A tryptophan in a loop, beside helices bearing both leucines and charged side chains, marks this binding site on a TetR family transcriptional regulator from Actinacidiphila paucisporea.

Target sequence: MDALAARASTSKRTLYAHFESKDKLFLAVVDLVRDLYLDRLRTPGEYADDDTEEVVLYCGRFLQMLLWEPTVRMCRLGIAEAERLPEASARYYEAIFDSAHQRLADHLGLRYGLPPADSTRVAHDLIGRTLHPRFTRALFGTGQLLTERPERESIATDVDLAPIRAAVAAALPPAR

Starting nanobody: EVQLVESGGGLVQAGGSLRLSCVASGITVSKFIMAWYRQPPGNERDWVATIFEDYYVPADSVKGRFTVSRDNAKNTLYLQMNSLEPEDTATYYCWDETGDIWGQGTLVTVSS

Predicted starting complex, target first:
Amino acid sequence: MDALAARASTSKRTLYAHFESKDKLFLAVVDLVRDLYLDRLRTPGEYADDDTEEVVLYCGRFLQMLLWEPTVRMCRLGIAEAERLPEASARYYEAIFDSAHQRLADHLGLRYGLPPADSTRVAHDLIGRTLHPRFTRALFGTGQLLTERPERESIATDVDLAPIRAAVAAALPPAR
Amino acid sequence: EVQLVESGGGLVQAGGSLRLSCVASGITVSKFIMAWYRQPPGNERDWVATIFEDYYVPADSVKGRFTVSRDNAKNTLYLQMNSLEPEDTATYYCWDETGDIWGQGTLVTVSS
């Protein structure tokens, strides 16, 4: 226990410090992408005043940012490195996908009064229906990518919001 | 075809400054993750700093002394090196995220 636990705790820092230069680069990129996402995704309430539209635009913004060519390339790298650098790939997933899901779940809980388990389930359903198939096609190189930096003002131009609206209408009760 | 050409290296005294340039062709520097690496004599290549969009991350060893920038009109990446130390002596390379192309690099020698 002592040797293994001490190695596991101290070894995370030690292993990180001994990673090759490409590995150090990938870990630094994870932090950079996280900062970019924190700055640009925001929260649902910042997109519209209407209870339904704010959720639609939040999901649309998330898809818009994921369809941006550099983001797709970084997702492919995270997938490709998952076996070799599992901690870095997991941190990438957490920074992008888990944070986006949690922000939506928190918002749904507050706005619609949903219990936490329901908020989480609905958020997962909405994000899943938002991303597939556009994002999964993008990961495999069979879908069109955004070549220019996506802006908040162009969500509806860059992303077809109709399927997202349908998903929101199906998943959320009418406002009380 | 991607090509990366580094320049601006030379001999400088400790405490001095240099600016390195990396001119790219075959890629657009503003649309890719770009980085600087260095290889000290007899040692492995070591990561120096990464840039994407308006964000850059320096390695701890150069934080506060080195900055990265780009000139999109010239398709050029820059490394501004200040407060140089003898430990900064290395051949410096730029790198793009496609990962497989290295130029000849540019040698920086910092004398004490």
């Amino acid at each position: 226990m002592d040797a293994l636990a001490a190695r596991a705790s101290t070894s995370k820092r030690t292993l990180y410090a001994h990673f090759e230069s490409k590995d150090k680069l990938f870990l630094a990129v994870v932090d950079l992408v996280r900062d970019l996402y924190l700055d640009r995704l925001r929260t649902p309430g910042e997109y519209a005043d209407d209870d339904t539209e704010e959720v639609v635009l939040y999901c649309g913004r998330f898809l818009q940012m994921l369809l941006w060519e550099p983001t797709v390339r970084m997702c492919r790298l995270g997938i490709a490195e998952a076996e070799r650098l599992p901690e870095a790939s997991a941190r990438y997933y957490e920074a992008i996908f888990d944070s986006a899901h949690q922000r939506l779940a928190d918002h749904l809980g507050l706005r619609y009064g949903l219990p936490p388990a329901d908020s989480t389930r609905v958020a997962h359903d909405l994000i899943g229906r938002t991303l597939h198939p556009r994002f999964t096609r993008a990961l495999f190189g069979t879908g069109q990518l955004l070549t220019e930096r996506p802006e908040r003002e162009s969500i509806a131009t860059d992303v077809d919001l109709a399927p997202i609206r349908a998903a929101v209408a199906a998943a959320l009760p009418p406002a009380r | 075809e991607v090509q990366l050409v580094e320049s601006g290296g030379g001999l400088v005294q400790a405490g001095g400054s240099l600016r390195l340039s990396c001119v790219a062709s075959g890629i657009t520097v503003s649309k890719f993750i770009m980085a600087w690496y260095r290889q000290p004599p007899g040692n492995e290549r070591d990561w120096v700093a990464t840039i994407f969009e308006d964000y850059y991350v320096p390695a701890d060893s150069v934080k506060g002394r080195f900055t990265v920038s780009r000139d999109n009109a010239k398709n050029t990446l820059y490394l501004q090196m200040n407060s140089l130390e003898p430990e900064d002596t290395a051949t410096y390379y730029c790198w793009d995220e496609t990962g497989d192309i290295w130029g000849q690099g540019t040698l920086v020698t910092v004398s004490s």

All structures and binding outcomes here are computed predictions, not measurements. Numbering runs sequentially along each chain, without an antibody scheme. Each round edits the reference, meaning the best binder so far, which at first is the starting nanobody.

What does Y55D, in the binder's CDR2, do?

It is predicted to be strongly deleterious and is dropped. Tyr55 lies against the target's Asp35 and Leu36 and hydrogen-bonds to Asp39, whereas the variant cannot be placed reliably. Aspartate probably gives up that packing while bringing negative charge to an acidic patch.

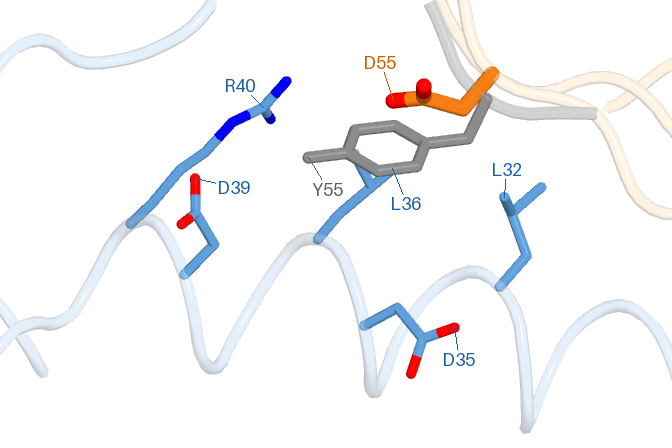
Y55D near target Asp35, Leu36 and Asp39, with the old side chain gray, the new one orange and target residues blue. Dashes in these pictures mark polar contacts in a single prediction; the description keeps to bonds found in a majority of the models.

How do I33Q in CDR1 and T50Q in CDR2 fare together?

They are expected to hurt badly, so the reference stands. Ile33 contacts the target's Val29 and Met74, and Thr50 its Leu25 and Leu32. No dependable pose emerges with the glutamines, whose polar amides may suit this greasy surface poorly, though neither edit is tested alone.

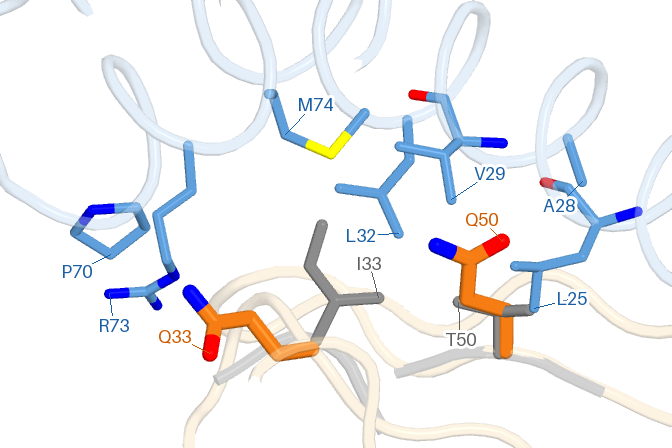
I33Q and T50Q laid onto the earlier pose, near target Leu25, Val29, Leu32 and Met74.

What follows from V57R in CDR2?

This edit is predicted to be beneficial and enters the reference. Arginine keeps valine's contacts with target Ala28 and Leu32 and adds salt bridges to Asp31 and Asp35. Its long stem and positive tip seem to suit this helix, outweighing a lost contact between binder Phe52 and target Leu36.

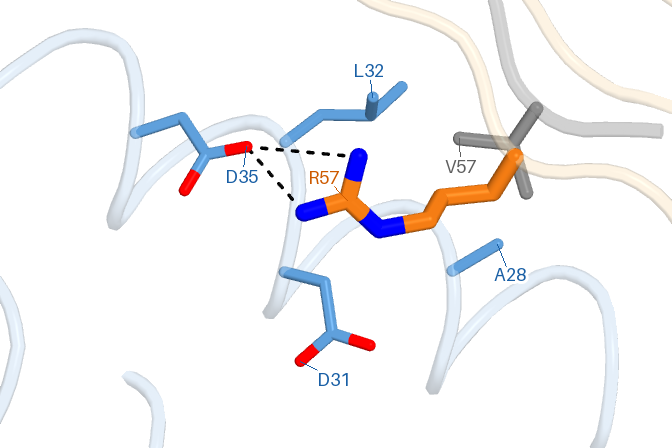
V57R with target Ala28, Asp31, Leu32 and Asp35.

What happens when F32E in CDR1 accompanies E53L in CDR2?

The pair is predicted to be highly deleterious and is discarded. Glu32 replaces ring packing against target Arg73 with a salt bridge. Leu53 touches target Leu36 and Trp68 but forfeits glutamate's bridges to Arg40 and Arg149, and binder Tyr55 stops packing against target Asp39. Either edit could be responsible.

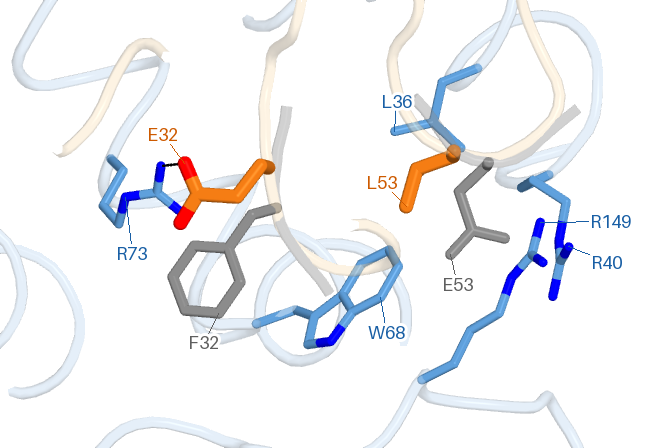
F32E and E53L with target Leu36, Arg40, Trp68, Arg73 and Arg149.

And E53M on its own?

It is expected to hurt, so Glu53 stays. Methionine rests against target Leu36, Trp68 and Arg149, but cannot form the salt bridges to Arg40 and Arg149. Binder Arg57 also ends up near the like-charged target Arg34. Charge pairing appears more valuable here than extra nonpolar contact.

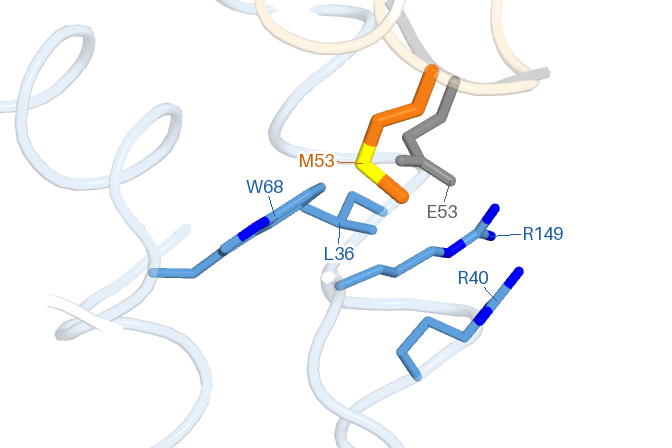
E53M among target Leu36, Arg40, Trp68 and Arg149.

How does the design respond to F52E in CDR2 plus E97D in CDR3?

The combination is expected to hurt severely and is not kept. In the reference, Phe52 nestles against target Trp68, Pro70 and Met74, while Glu97 pairs with target Arg73. The variant has no trustworthy pose. Putting a charge into that hydrophobic patch is a plausible cause, although this round cannot separate the edits.

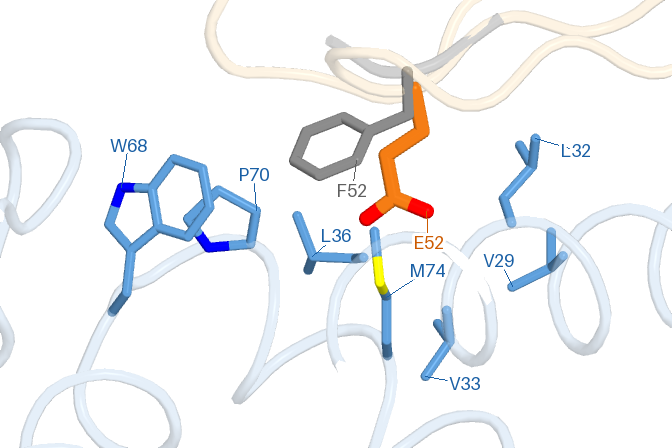
F52E superposed on the earlier pose, near target Leu36, Trp68, Pro70 and Met74.

What comes of A35V in CDR1 with E97T in CDR3?

They are predicted to be deleterious, leaving the reference unchanged. Val35 meets target Leu25 more fully than alanine does, but Thr97 loses the salt bridge to target Arg73. The binder shifts, and its Lys31, Trp47 and Thr50 lose contacts, while its Phe52 and Glu53 gain some. The missing charge pair may have helped hold the pose.

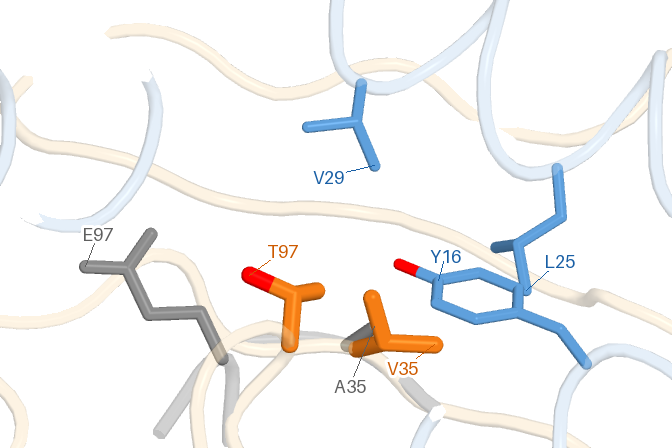
A35V and E97T near target Tyr16, Leu25 and Val29, with the old binder laid onto the new pose.

What is the effect of Y55N in CDR2?

The edit is expected to hurt and is set aside. Asparagine only grazes target Leu32, giving up tyrosine's packing along Asp35, Leu36 and Asp39 and its hydrogen bond. Since asparagine is uncharged, loss of the ring itself seems costly.

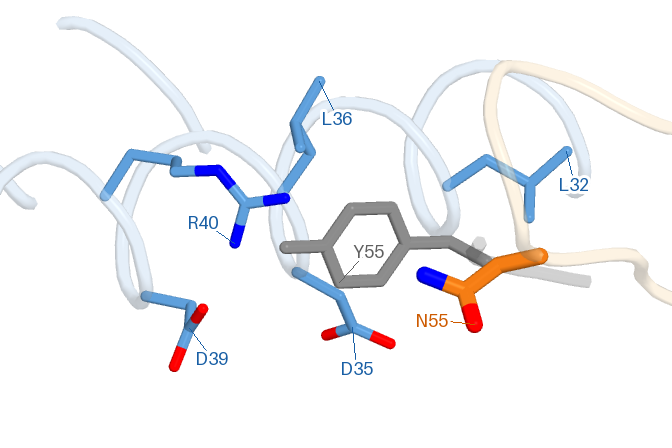
Y55N beside target Leu32, Asp35, Leu36 and Asp39.

What about Y55F together with E97D?

This pair is expected to help, and both edits join the reference. Phe55 preserves the packing along target Asp35, Leu36 and Asp39, suggesting that tyrosine's hydrogen bond is dispensable. The shorter Asp97 retains the salt bridge to target Arg73 and now also packs against it. Neither earns sole credit, but F52E becomes the likelier culprit in the earlier round containing E97D.

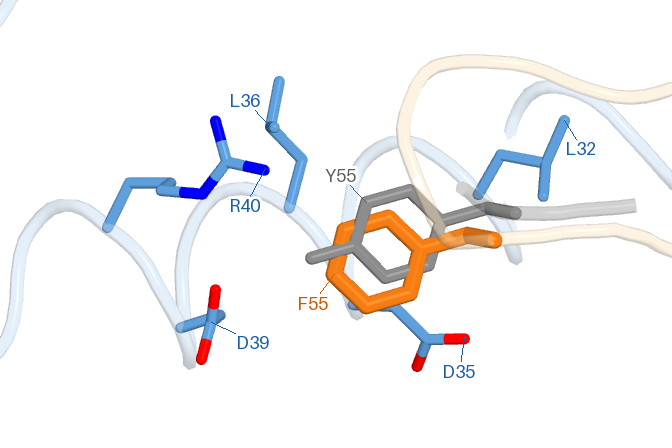
Y55F beside target Asp35, Leu36 and Asp39.

Where does F32E lead when paired with W95F in CDR3?

The result is predicted to be strongly deleterious, and neither edit is retained. Phe95 still contacts target Leu25, as tryptophan does. Glu32 trades packing for a salt bridge to target Arg73, while binder Asp97 loses its own. The acids may compete for that arginine, though the smaller ring at 95 could also matter.

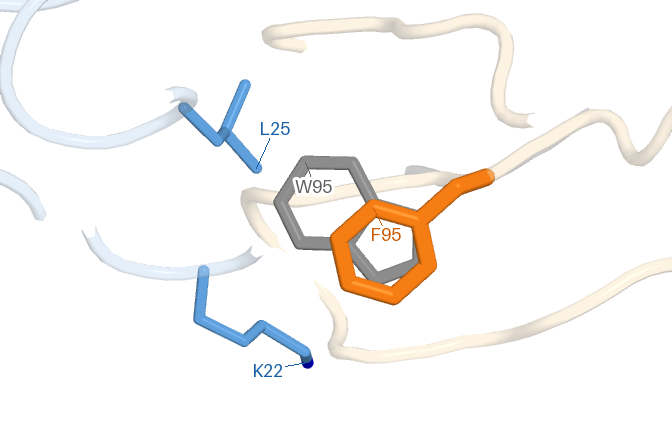
W95F with target Lys22 and Leu25.

Does T98V in CDR3 change anything?

It is predicted to be deleterious, so the binder keeps Thr98. Threonine makes no consistent contact with the target, whereas valine leans on target Arg73. That added contact does not explain the decline.

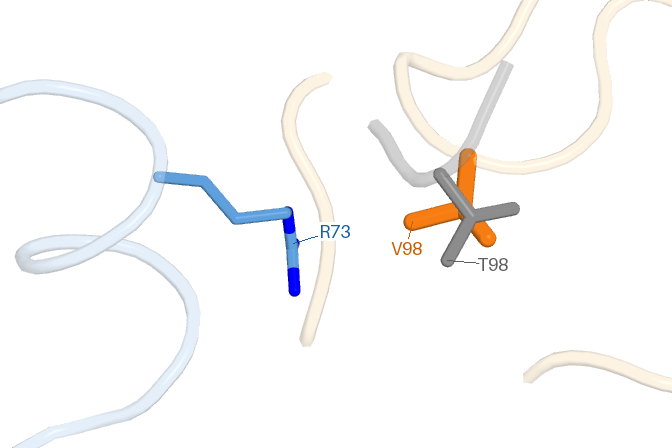
T98V next to target Arg73.

How do the neighbouring CDR2 edits F55V and Y56W turn out?

They are expected to hurt and are left behind. Val55 touches target Leu32 and Leu36 but no longer reaches Asp35 or Asp39, and either ring at binder position 56 merely brushes target Leu32. Binder Arg57 also loses its packing and salt bridge with target Asp31. Poorer coverage of this helix is a likely reason.

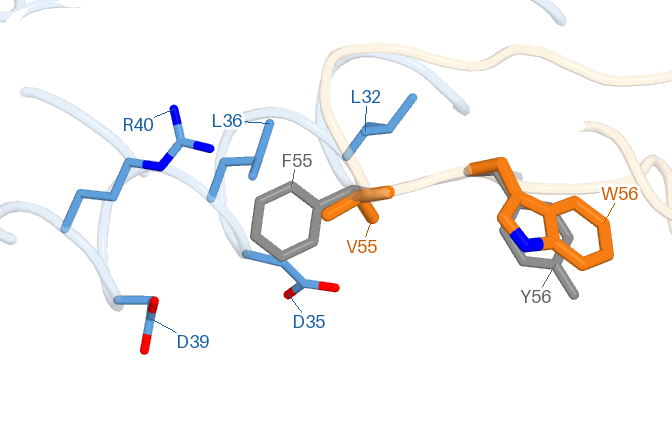
F55V and Y56W with target Leu32, Asp35, Leu36 and Asp39.

What does I33L do in CDR1?

It is predicted to be neutral, and the reference keeps Ile33. Leucine only skims target Val29 and Leu32, where isoleucine sits against Val29 and Met74. The position seems to tolerate a differently shaped hydrophobic side chain.

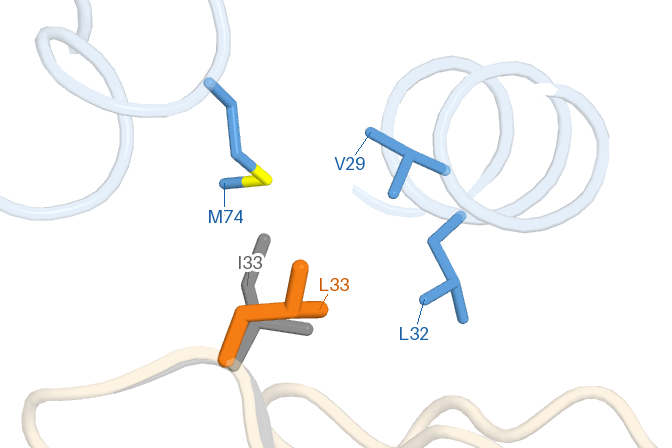
I33L with target Val29, Leu32 and Met74.

What results from K31N in CDR1 and P58L in CDR2?

Together they are predicted to be beneficial, and both are carried forward. Asn31 keeps the backbone hydrogen bond to target Arg73 and exchanges lysine's salt bridge with Glu148 for a hydrogen bond to the backbone of Thr147. Binder position 58 has no lasting target contact before or after. The new bond may help, but an indirect effect of replacing proline is also possible.

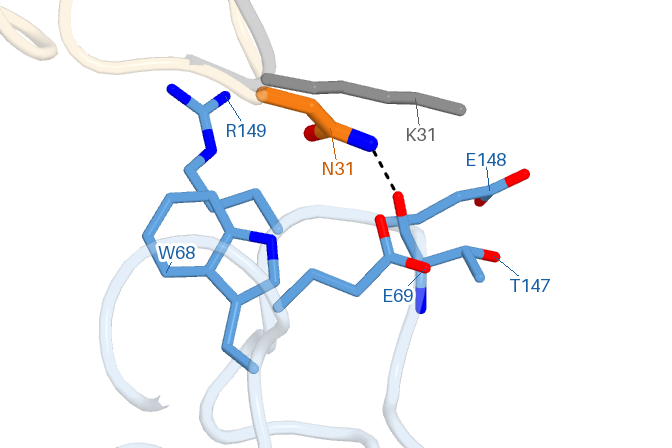
K31N near target Trp68, Thr147, Glu148 and Arg149.

How do S30R and F32W, both in CDR1, perform?

They are expected to hurt greatly and are rejected. Ser30 lightly touches target Trp68, whereas Arg30 presses against the like-charged Arg149. Trp32 contacts target Glu69 as well as Arg73, but that arginine loses its hydrogen bond with binder Asn31 and its packing with binder Asp97. Repulsion, crowding or both may be at work.

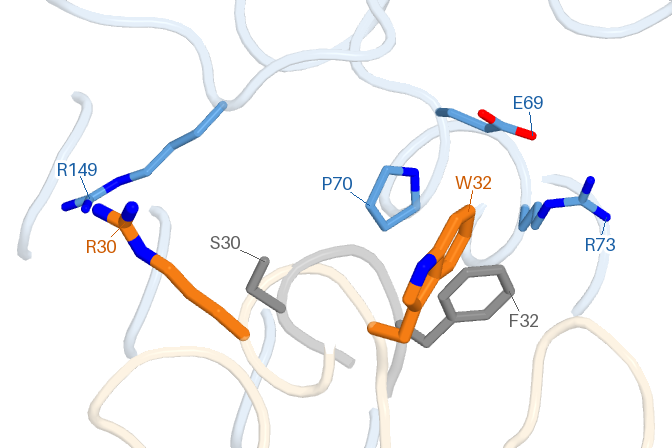
S30R and F32W with target Glu69, Pro70, Arg73 and Arg149.

What does F55N do to this reference?

It is predicted to be deleterious, so Phe55 remains. Asparagine makes only glancing contact with target Leu32 and Asp35, in place of the ring's packing along Asp35, Leu36 and Asp39. Binder Phe52 picks up target Leu32, apparently without making up the difference.

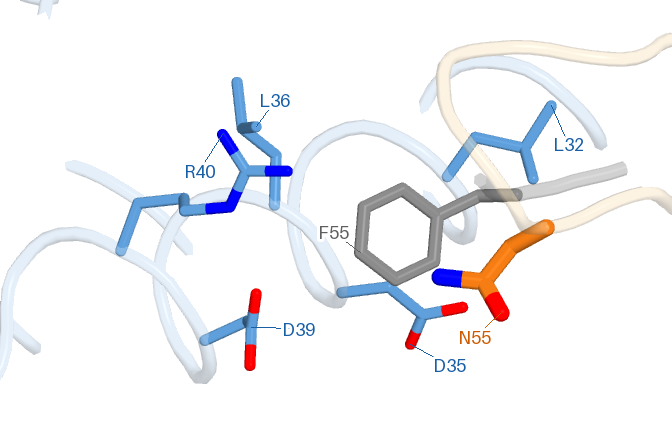
F55N beside target Leu32, Asp35, Leu36 and Asp39.

What happens with I33N in CDR1 and F52L in CDR2?

The pair is expected to hurt severely and is not adopted. Ile33 covers target Val29 and Met74, and Phe52 covers target Leu36, Trp68, Pro70 and Met74, but the variant finds no reliable placement. Added polarity at 33, loss of the ring at 52, or both probably undermine this hydrophobic centre.

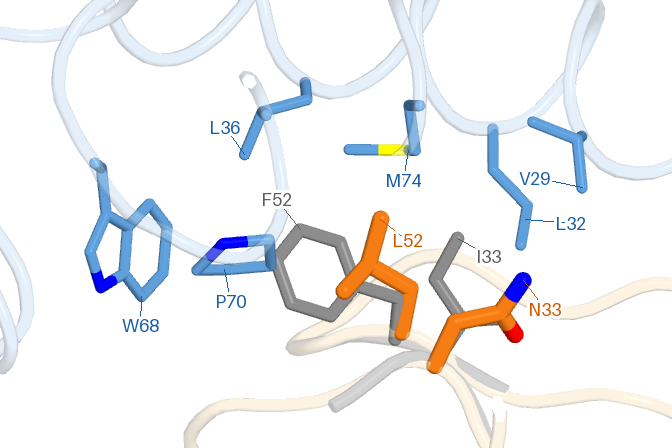
I33N and F52L overlaid on the earlier pose, near target Val29, Leu36, Trp68, Pro70 and Met74.

The best design overall carries K31N, Y55F, V57R, P58L and E97D. Its interface is confidently modelled, and its predicted binding is far better than that of the starting nanobody.

Final sequence: EVQLVESGGGLVQAGGSLRLSCVASGITVSNFIMAWYRQPPGNERDWVATIFEDFYRLADSVKGRFTVSRDNAKNTLYLQMNSLEPEDTATYYCWDDTGDIWGQGTLVTVSS

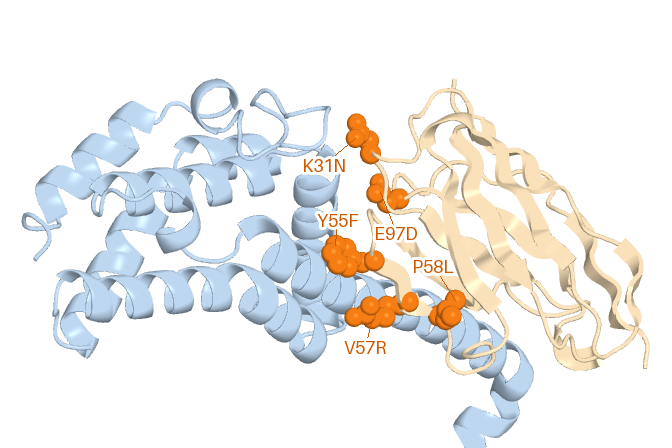
The final complex, with the target pale blue, the binder pale orange and side chains that differ from the start as orange spheres.

The predictions favor a hydrophobic centre surrounded by matched charges. On the binder, that means isoleucine or leucine at 33, Phe52 against the target's Trp68 patch, and Trp47, Thr50 and Trp95 around target Leu25. Position 55 does best with an aromatic ring, which needs no hydroxyl. Around these, binder Arg57 pairs with target Asp31 and Asp35, binder Glu53 with target Arg40 and Arg149, and binder Asp46 with target Lys24. Target Arg73 is held by the binder's Phe32, an acid at 97 and the backbone of Asn31.

The predictions disfavor small side chains at binder position 55, removing the charge at 53, and valine at 98. Less certainly, because the evidence comes from paired edits, they also disfavor polar residues at 33, replacing Phe32 or Phe52, and a positive charge beside target Arg149.